The binder covers a patch of strands and loops on a bacterial DUF4440 domain-containing protein, where polar side chains lie beside aromatic ones.

Target: MNTSDLELAIAKEEKLLEAMQTNNIELLDRLLHDELLFHTPDGQTVTKAMDLNNYRSGHVNWRTLTPSDRMIHQIGDNIIVAVTVEIQGNYFGQEINGKFRYLRVWKQFHDDWKVIAGSVVVISST

Starting antibody Fv: VH: EVQLVQSGAEVKKPGASVKVSCKASGYTFTIHRIHWVRQAPGQGLEWIGGINPWTGTAYYRRKFQGRVTMTADTSTSTVYMELSSLRSEDTAVYYCARVTEVVNVSGVGLAYWGQGTLVTVSS VL: DVQVTQSPSSLSASVGDRVTITCRSSQSSKNIFGLDVLSWYLHKPGKAPQLLIYDASSRASGVPDRFSGSGSGTDFTLTISSLQPEDFATYYCLQLYNMVWTFGQGTKVEIK

The two are predicted to dock like this:
């Protein structure tokens, strides 16, 4: 992967975290593919519509999102991102303070990149 | 030491409003929600709602929707609960509360409580 | 709306007795991490409620060993293994589900 493609991937990932942290529904809608499937740590599947609604309602609210240990692989028109995010915030009334490992797949559609799949697991903070 | 200190007792007439304060200290005010719980005489504990001081947004039990407003003032580390259109049934002790420290996304319980504020609604 | 029901509503017991209080919810208390967001409180007139048990079975700091919690999902139990004079109080369970905190109706424990 050349330097400009890596910089683009990092810029897209940073925009995604910004959208999540600020509950920016318009930006999330542009970054997420309509057919997105995402797994929560408990194995439930969340669609784009469900995910946008969680942010729109304020049921998901991330006060801080601090990424680390980012791994990025390009496979054709797909970019695979693994990243650790330290999160402080609220999830459906539960306070969150911990580390999470995300796996995301970005795919190129014409001149834009969208997230098409993802999952998150909890990393022990003990 | 985490402390929640509430405003003093209030006596109100039916139809009035009451605003109870809860001043937090001993932690970073914006990282924890503040919940309000009441107990009417001879009744059990009842959760009213909670506020996220970071966003200033609140979520209320449906029964209180439209009569309760919760606000936060980060400059004074104080949460307010205002209950309007008071009835005699709103006579109760009102508590603010905060959850225990969250470690490894666990440990969810209301560990810190204010001293309570008696609100009496009488004609 | 979530319904949380305690049993019994009241009981009388002697010092030294084993006391068991149950809490049943219409919705599972499991969060996205597989933990039960269910807690138990002791409440005496004129005092703020006191947290006894969180996450269904974890004893809060400073709470005596005679208090224990068990259960998962929708059915939970608080046990006092040997009732003491200071344990005369009303006990409540509390569940978080989908932004809403719901108390059980309470169990009054009276000393014979």
């Amino acid at each position: 992967m050349n330097t400009s493609d890596l910089e683009l991937a990092i810029a897209k990932e940073e925009k995604l975290l910004e959208a999540m942290q600020t509950n920016n529904i318009e930006l999330l809608d542009r970054l997420l593919h309509d057919e997105l499937l995402f797994h929560t740590p408990d194995g439930q599947t969340v669609t784009k519509a469900m995910d946008l609604n969680n942010y729109r309602s304020g049921h998901v609210n991330w006060r801080t999102l601090t990424p680390s240990d980012r791994m990025i692989h390009q496979i054709g028109d797909n970019i695979i991102v693994a990243v650790t995010v330290e999160i402080q915030g609220n999830y459906f009334g539960q306070e969150i303070n911990g580390k999470f490992r995300y796996l995301r797949v970005w795919k190129q559609f014409h001149d834009d990149w969208k997230v098409i799949a993802g999952s998150v697991v909890v990393i022990s903070s003990t | 030491e985490v402390q929640l200190v509430q405003s003093g007792a209030e006596v109100k007439k039916p139809g009035a409003s009451v605003k109870v304060s809860c001043k937090a200290s001993g932690y970073t005010f914006t990282i924890h929600r503040i919940h309000w719980v009441r107990q009417a005489p001879g009744q059990g504990l009842e959760w009213i709602g909670g506020i996220n001081p970071w966003t200033g947004t609140a979520y209320y039990r449906r029964k209180f929707q439209g009569r309760v407003t919760m606000t936060a003032d980060t400059s004074t580390s104080t949460v307010y609960m205002e209950l309007s259109s008071l009835r005699s049934e709103d006579t109760a002790v009102y508590y603010c509360a905060r959850v225990t420290e969250v470690v490894n996304v666990s440990g969810v319980g209301l560990a810190y409580w204010g001293q309570g504020t008696l609100v009496t609604v009488s004609s | 709306d979530v319904q949380v029901t305690q049993s019994p509503s009241s009981l009388s017991a002697s010092v030294g007795d084993r006391v068991t209080i149950t809490c049943r919810s219409s919705q599972s208390s499991k969060n996205i991490f597989g933990l039960d967001v269910l807690s138990w409180y002791l409440h005496k007139p004129g005092k703020a409620p006191q947290l006894l048990i969180y996450d269904a079975s974890s004893r809060a700091s400073g709470v005596p060993d005679r208090f224990s919690g068990s259960g998962s999902g929708t059915d939970f139990t608080l046990t006092i293994s040997s009732l003491q004079p200071e344990d005369f109080a009303t006990y409540y369970c509390l569940q978080l589900y989908n932004m809403v905190w719901t108390f059980g109706q309470g169990t009054k424990v009276e000393i014979k």

Every structure and binding outcome here is a prediction, with nothing measured. Numbering runs sequentially along each chain, and each variant is built on the running best, initially the starting design.

## Variant 1

Light-chain Ile32 rests against target Pro41, Asp42 and Tyr91. Is the p.Ile32Phe variant a poorer predicted binder than the running best?

Result: Yes, far poorer. No reliable pose emerges; the ring may not fit here.

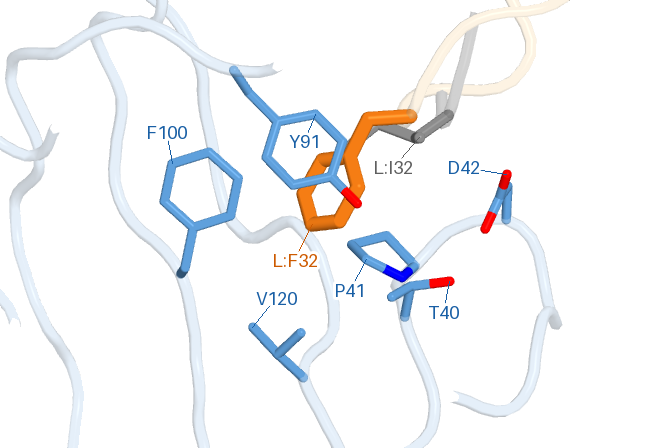
Light-chain p.Ile32Phe, old side chain gray and new orange, with target Pro41, Asp42 and Tyr91 in blue. Throughout, dashed lines are the polar contacts of just the one model drawn; the description keeps to bonds found in a majority of the models.

## Variant 2

Is predicted binding lower or higher after heavy-chain p.Ile31Lys + p.Tyr59Thr and light-chain p.Asn31Gln + p.Ile32Thr? The originals respectively touch target Arg63, graze His59, hydrogen-bond to Gln94 and bond to Asp42's backbone.

Result: Much lower. The complex cannot be modelled confidently. Lysine might repel Arg63, but no mutation is isolated.

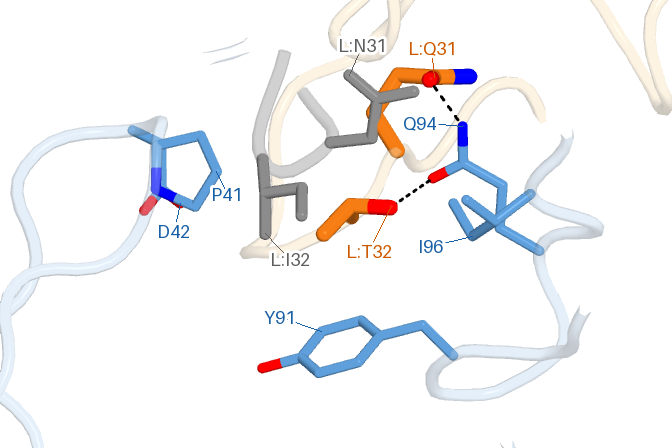
Light-chain p.Asn31Gln + p.Ile32Thr near target Asp42, Tyr91 and Gln94.

## Variant 3

Should we expect heavy-chain p.Val99Lys + p.Asn104Tyr with light-chain p.Ile32Leu + p.Met99Ala to keep, gain or lose binding? The originals' target partners include Glu95, Ser125, Tyr91 and Phe92, respectively.

Result: Likely to lose heavily. With no trustworthy pose, contacts cannot explain why.

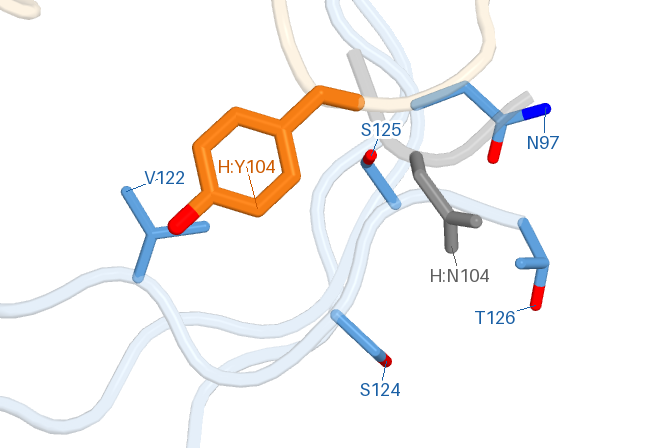
Heavy-chain p.Asn104Tyr near target Asn97 and Ser125.

## Variant 4

Heavy-chain Arg33 lies against target Asn90, and its backbone hydrogen-bonds to Glu95. Good or bad for predicted binding: p.Arg33Thr?

Result: Good, and this becomes the running best. Threonine keeps the backbone bond and adds another hydrogen bond to Glu95, while heavy-chain Thr55 meets target Asn61. A short hydroxyl side chain probably suits this spot better than a long one.

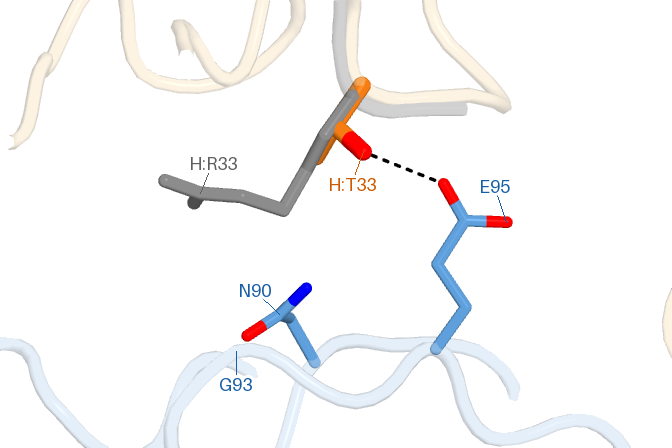
Heavy-chain p.Arg33Thr near target Asn90 and Glu95.

## Variant 5

Is heavy-chain p.Asn52Tyr + p.Trp54Ser + p.Asn104Leu with light-chain p.Ile32Leu a poorer predicted binder? The originals respectively graze target Asn61, cover Trp62 and Arg63, pair backbones with Asn97 and touch Tyr91.

Result: Yes, far poorer. The binder's placement is uncertain, leaving the cause open.

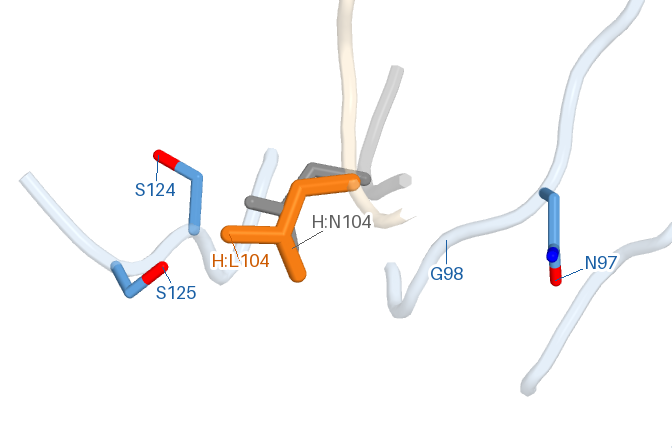
Heavy-chain p.Asn104Leu, overlaid on the earlier pose, near target Asn97 and Ser125.

## Variant 6

Heavy-chain Trp54 leans on target Trp62 and Arg63. Is modelled binding lower or higher after p.Trp54Asp?

Result: Lower. Aspartate gains a salt bridge to Arg63 and a hydrogen bond to target Asn61, but light-chain contacts with target Gly93 and the Phe92 backbone disappear. Charge pairing apparently cannot replace the broad ring.

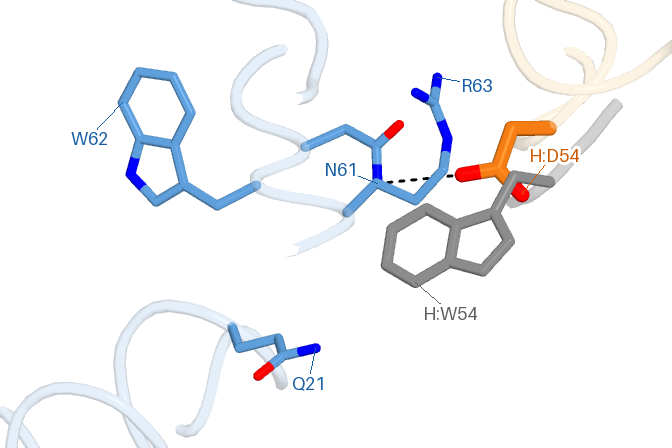
Heavy-chain p.Trp54Asp near target Asn61, Trp62 and Arg63.

## Variant 7

Light-chain Ile32 touches target Tyr91 and pairs backbones with Asp42. Would you expect p.Ile32Leu alone to keep, gain or lose binding?

Result: Likely to lose a great deal. Leucine keeps both contacts and adds target Pro41, yet the heavy-chain CDR3 loop loses hydrogen bonds to target Gln94 and Asn97. Different branching may shift how the whole antibody sits.

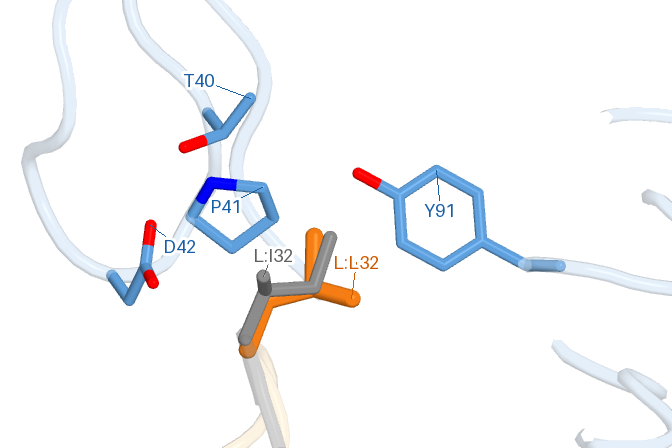
Light-chain p.Ile32Leu near target Pro41, Asp42 and Tyr91.

## Variant 8

Good or bad for computed binding: heavy-chain p.Trp54Gly + p.Val102Lys with light-chain p.Met99Ala? The tryptophan contacts target Trp62 and Arg63, the valine Glu95 and Asn97, and the methionine His59 and Phe92.

Result: Very bad. No dependable complex emerges, so lost nonpolar packing is only a plausible explanation.

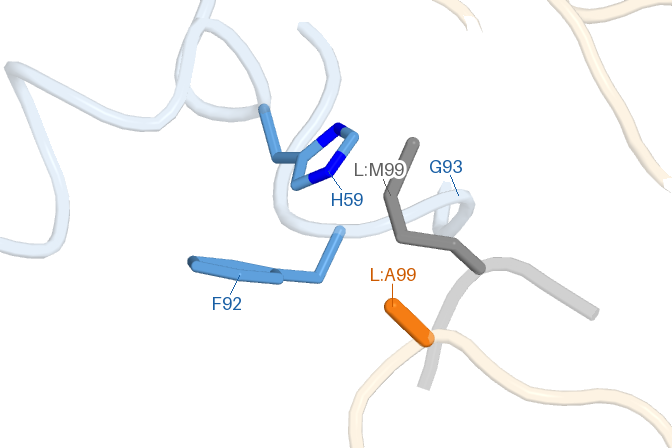
Light-chain p.Met99Ala near target His59 and Phe92.

## Variant 9

Is heavy-chain p.Ile31Ser + p.Trp54Ser + p.Thr100Pro + p.Asn104Phe predicted to bind more poorly? The isoleucine and tryptophan touch target Arg63, the threonine has no steady partner, and the asparagine pairs backbones with target Asn97.

Result: Yes, far more poorly. The pose is unresolved; stripping the packing around Arg63 may contribute.

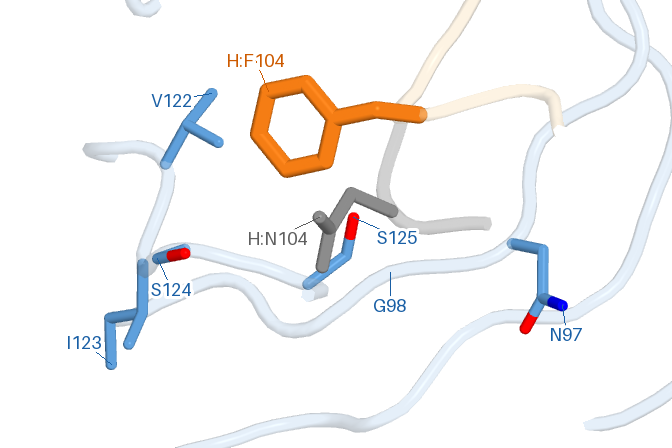
Heavy-chain p.Asn104Phe near target Asn97, Val122 and Ser125.

## Variant 10

Is predicted binding lower or higher after heavy-chain p.Ile31Leu + p.Thr33Val + p.Val102Lys and light-chain p.Val37Thr? The originals respectively touch target Arg63, hydrogen-bond to Glu95, contact Glu95 and Asn97, and graze Gln94.

Result: Much lower. Heavy-chain Val33 lacks the hydroxyl that bonds to Glu95, heavy-chain Lys102 finds no steady partner, and backbone bonds to target Gln94 and Asn97 vanish. These losses probably act together.

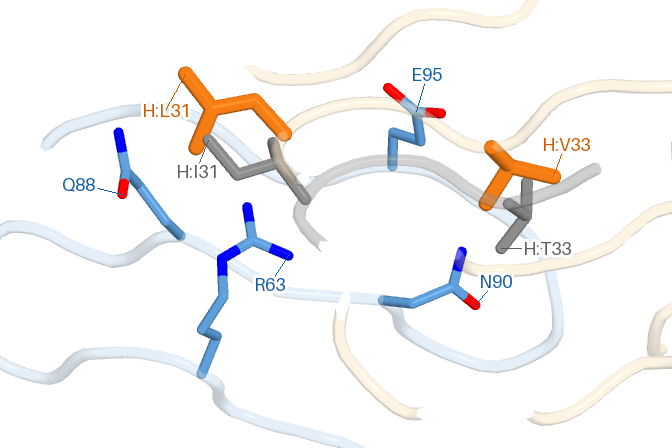
Heavy-chain p.Ile31Leu + p.Thr33Val near target Arg63 and Glu95.

## Variant 11

Is heavy-chain p.Thr55Asn + p.Ser106Tyr with light-chain p.Met99Ala expected to keep, gain or lose binding? The threonine touches target Asn61, the serine nothing consistently, and the methionine His59 and Phe92.

Result: Likely to gain, and all three mutations carry forward. Heavy-chain Asn55 hydrogen-bonds to Asn61, the alanine preserves methionine's contacts, and the tyrosine makes no lasting contact. The new bond may help, though heavy-chain Thr33 and Val102 each lose one and no mutation is tested alone.

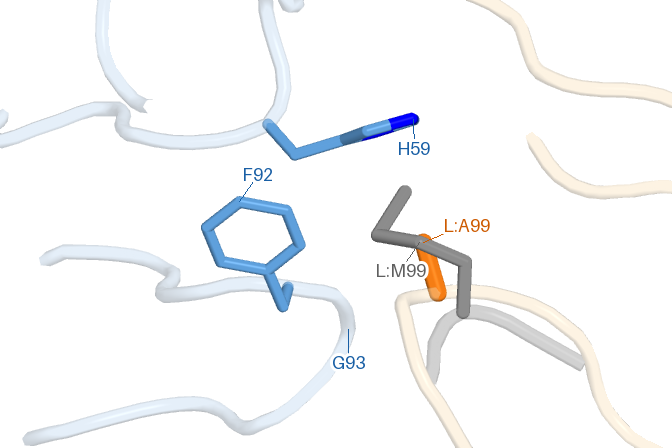
Light-chain p.Met99Ala beside target His59, Phe92 and Gly93.

## Variant 12

Good or bad for predicted binding: heavy-chain p.Asn52Val + p.Trp54Arg + p.Asn104Phe? The originals respectively brush target Asn61 and Asn90, lean on Arg63, and bond to the backbones of Asn97 and Ile123.

Result: Very bad. No convincing pose forms. Placing arginine beside target Arg63 is one possible cause.

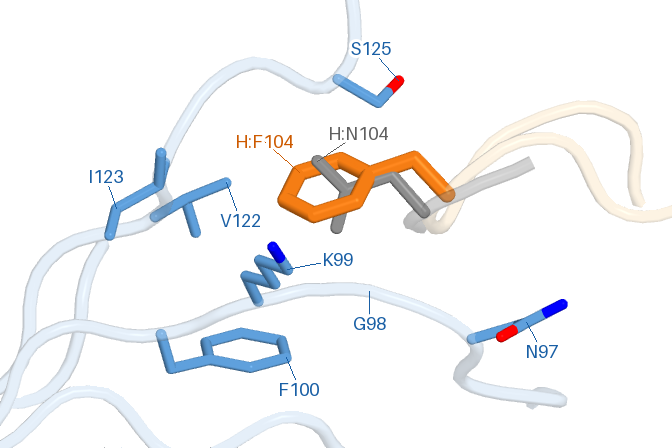
Heavy-chain p.Asn104Phe near target Asn97, Phe100 and Ile123.

## Variant 13

Is heavy-chain p.Ile31Asp + p.His32Asn + p.Val108Asn with light-chain p.Asn98Arg a poorer predicted binder? The originals respectively touch target Arg63, hydrogen-bond to Glu95, contact Gln94 and graze Phe92.

Result: No, it is better, and becomes the running best. Heavy-chain Asp31 forms a salt bridge with Arg63, heavy-chain Asn32 keeps the Glu95 bond, and heavy-chain Asn108 bonds to Glu95's backbone. Light-chain Arg98 settles against Phe92. Better polar matching probably helps, though the credit cannot be divided.

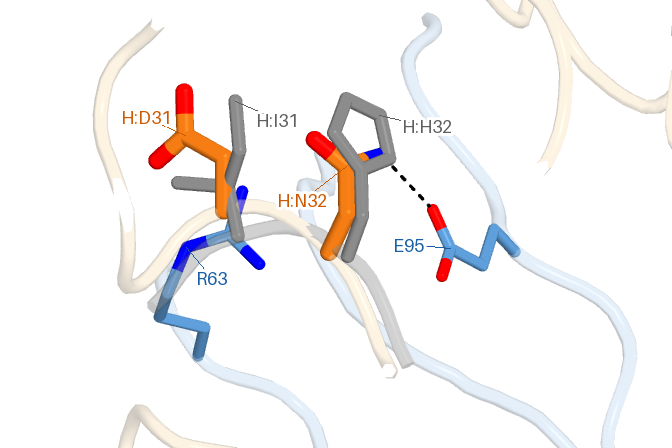
Heavy-chain p.Ile31Asp + p.His32Asn near target Arg63 and Glu95.

## Variant 14

Is modelled binding lower or higher after heavy-chain p.Asn32His + p.Val102Leu + p.Asn104Tyr + p.Asn108Tyr? Together, the originals line the target strand from Gln94 to Asn97 and touch Val122.

Result: Much lower. Both tyrosines add hydrogen bonds, but the leucine misses target Ile96, and light-chain contacts with target Thr40, Gly93 and Gln94 are lost. The added bulk may unseat the light chain.

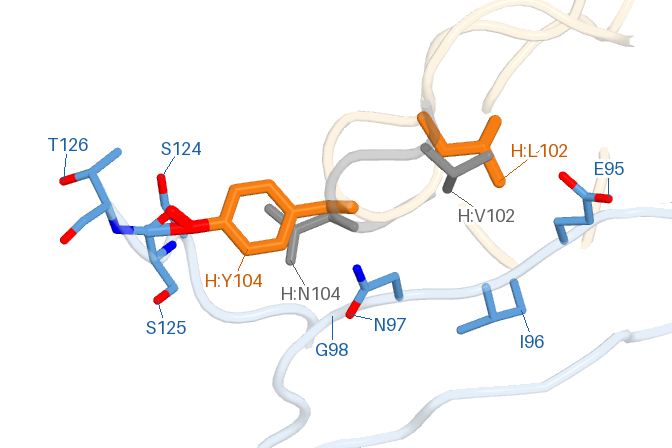
Heavy-chain p.Val102Leu + p.Asn104Tyr near target Glu95, Asn97 and Ser125.

## What the predictions favor

Variant 13 is best overall, with far better predicted binding than the start. It combines the mutations of variants 4, 11 and 13.

Final design: VH: EVQLVQSGAEVKKPGASVKVSCKASGYTFTDNTIHWVRQAPGQGLEWIGGINPWNGTAYYRRKFQGRVTMTADTSTSTVYMELSSLRSEDTAVYYCARVTEVVNVYGNGLAYWGQGTLVTVSS VL: DVQVTQSPSSLSASVGDRVTITCRSSQSSKNIFGLDVLSWYLHKPGKAPQLLIYDASSRASGVPDRFSGSGSGTDFTLTISSLQPEDFATYYCLQLYRAVWTFGQGTKVEIK

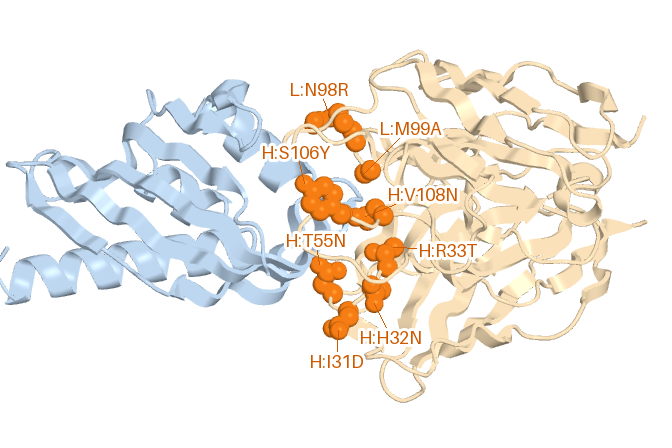
The final complex, target pale blue and binder pale orange, with side chains differing from the start as orange spheres.

The predictions favor compact polar residues around target Glu95: heavy-chain Asn32, Thr33 and Asn108, of which only threonine is tested alone. They favor both an acid and a ring beside target Arg63, from heavy-chain Asp31 and Trp54, with heavy-chain Asn55 bonding to target Asn61. Light-chain Ile32 and Phe33 supply nonpolar packing around target Tyr91, Ile96 and Phe100, while alanine suffices at light-chain position 99.

They disfavor leucine or phenylalanine at light-chain position 32, and trading away heavy-chain Trp54. Larger residues at heavy-chain Val102 and Asn104 also look risky, though only combinations test them. Throughout, a new local contact appears to be a poor bargain when it unsettles the wider interface.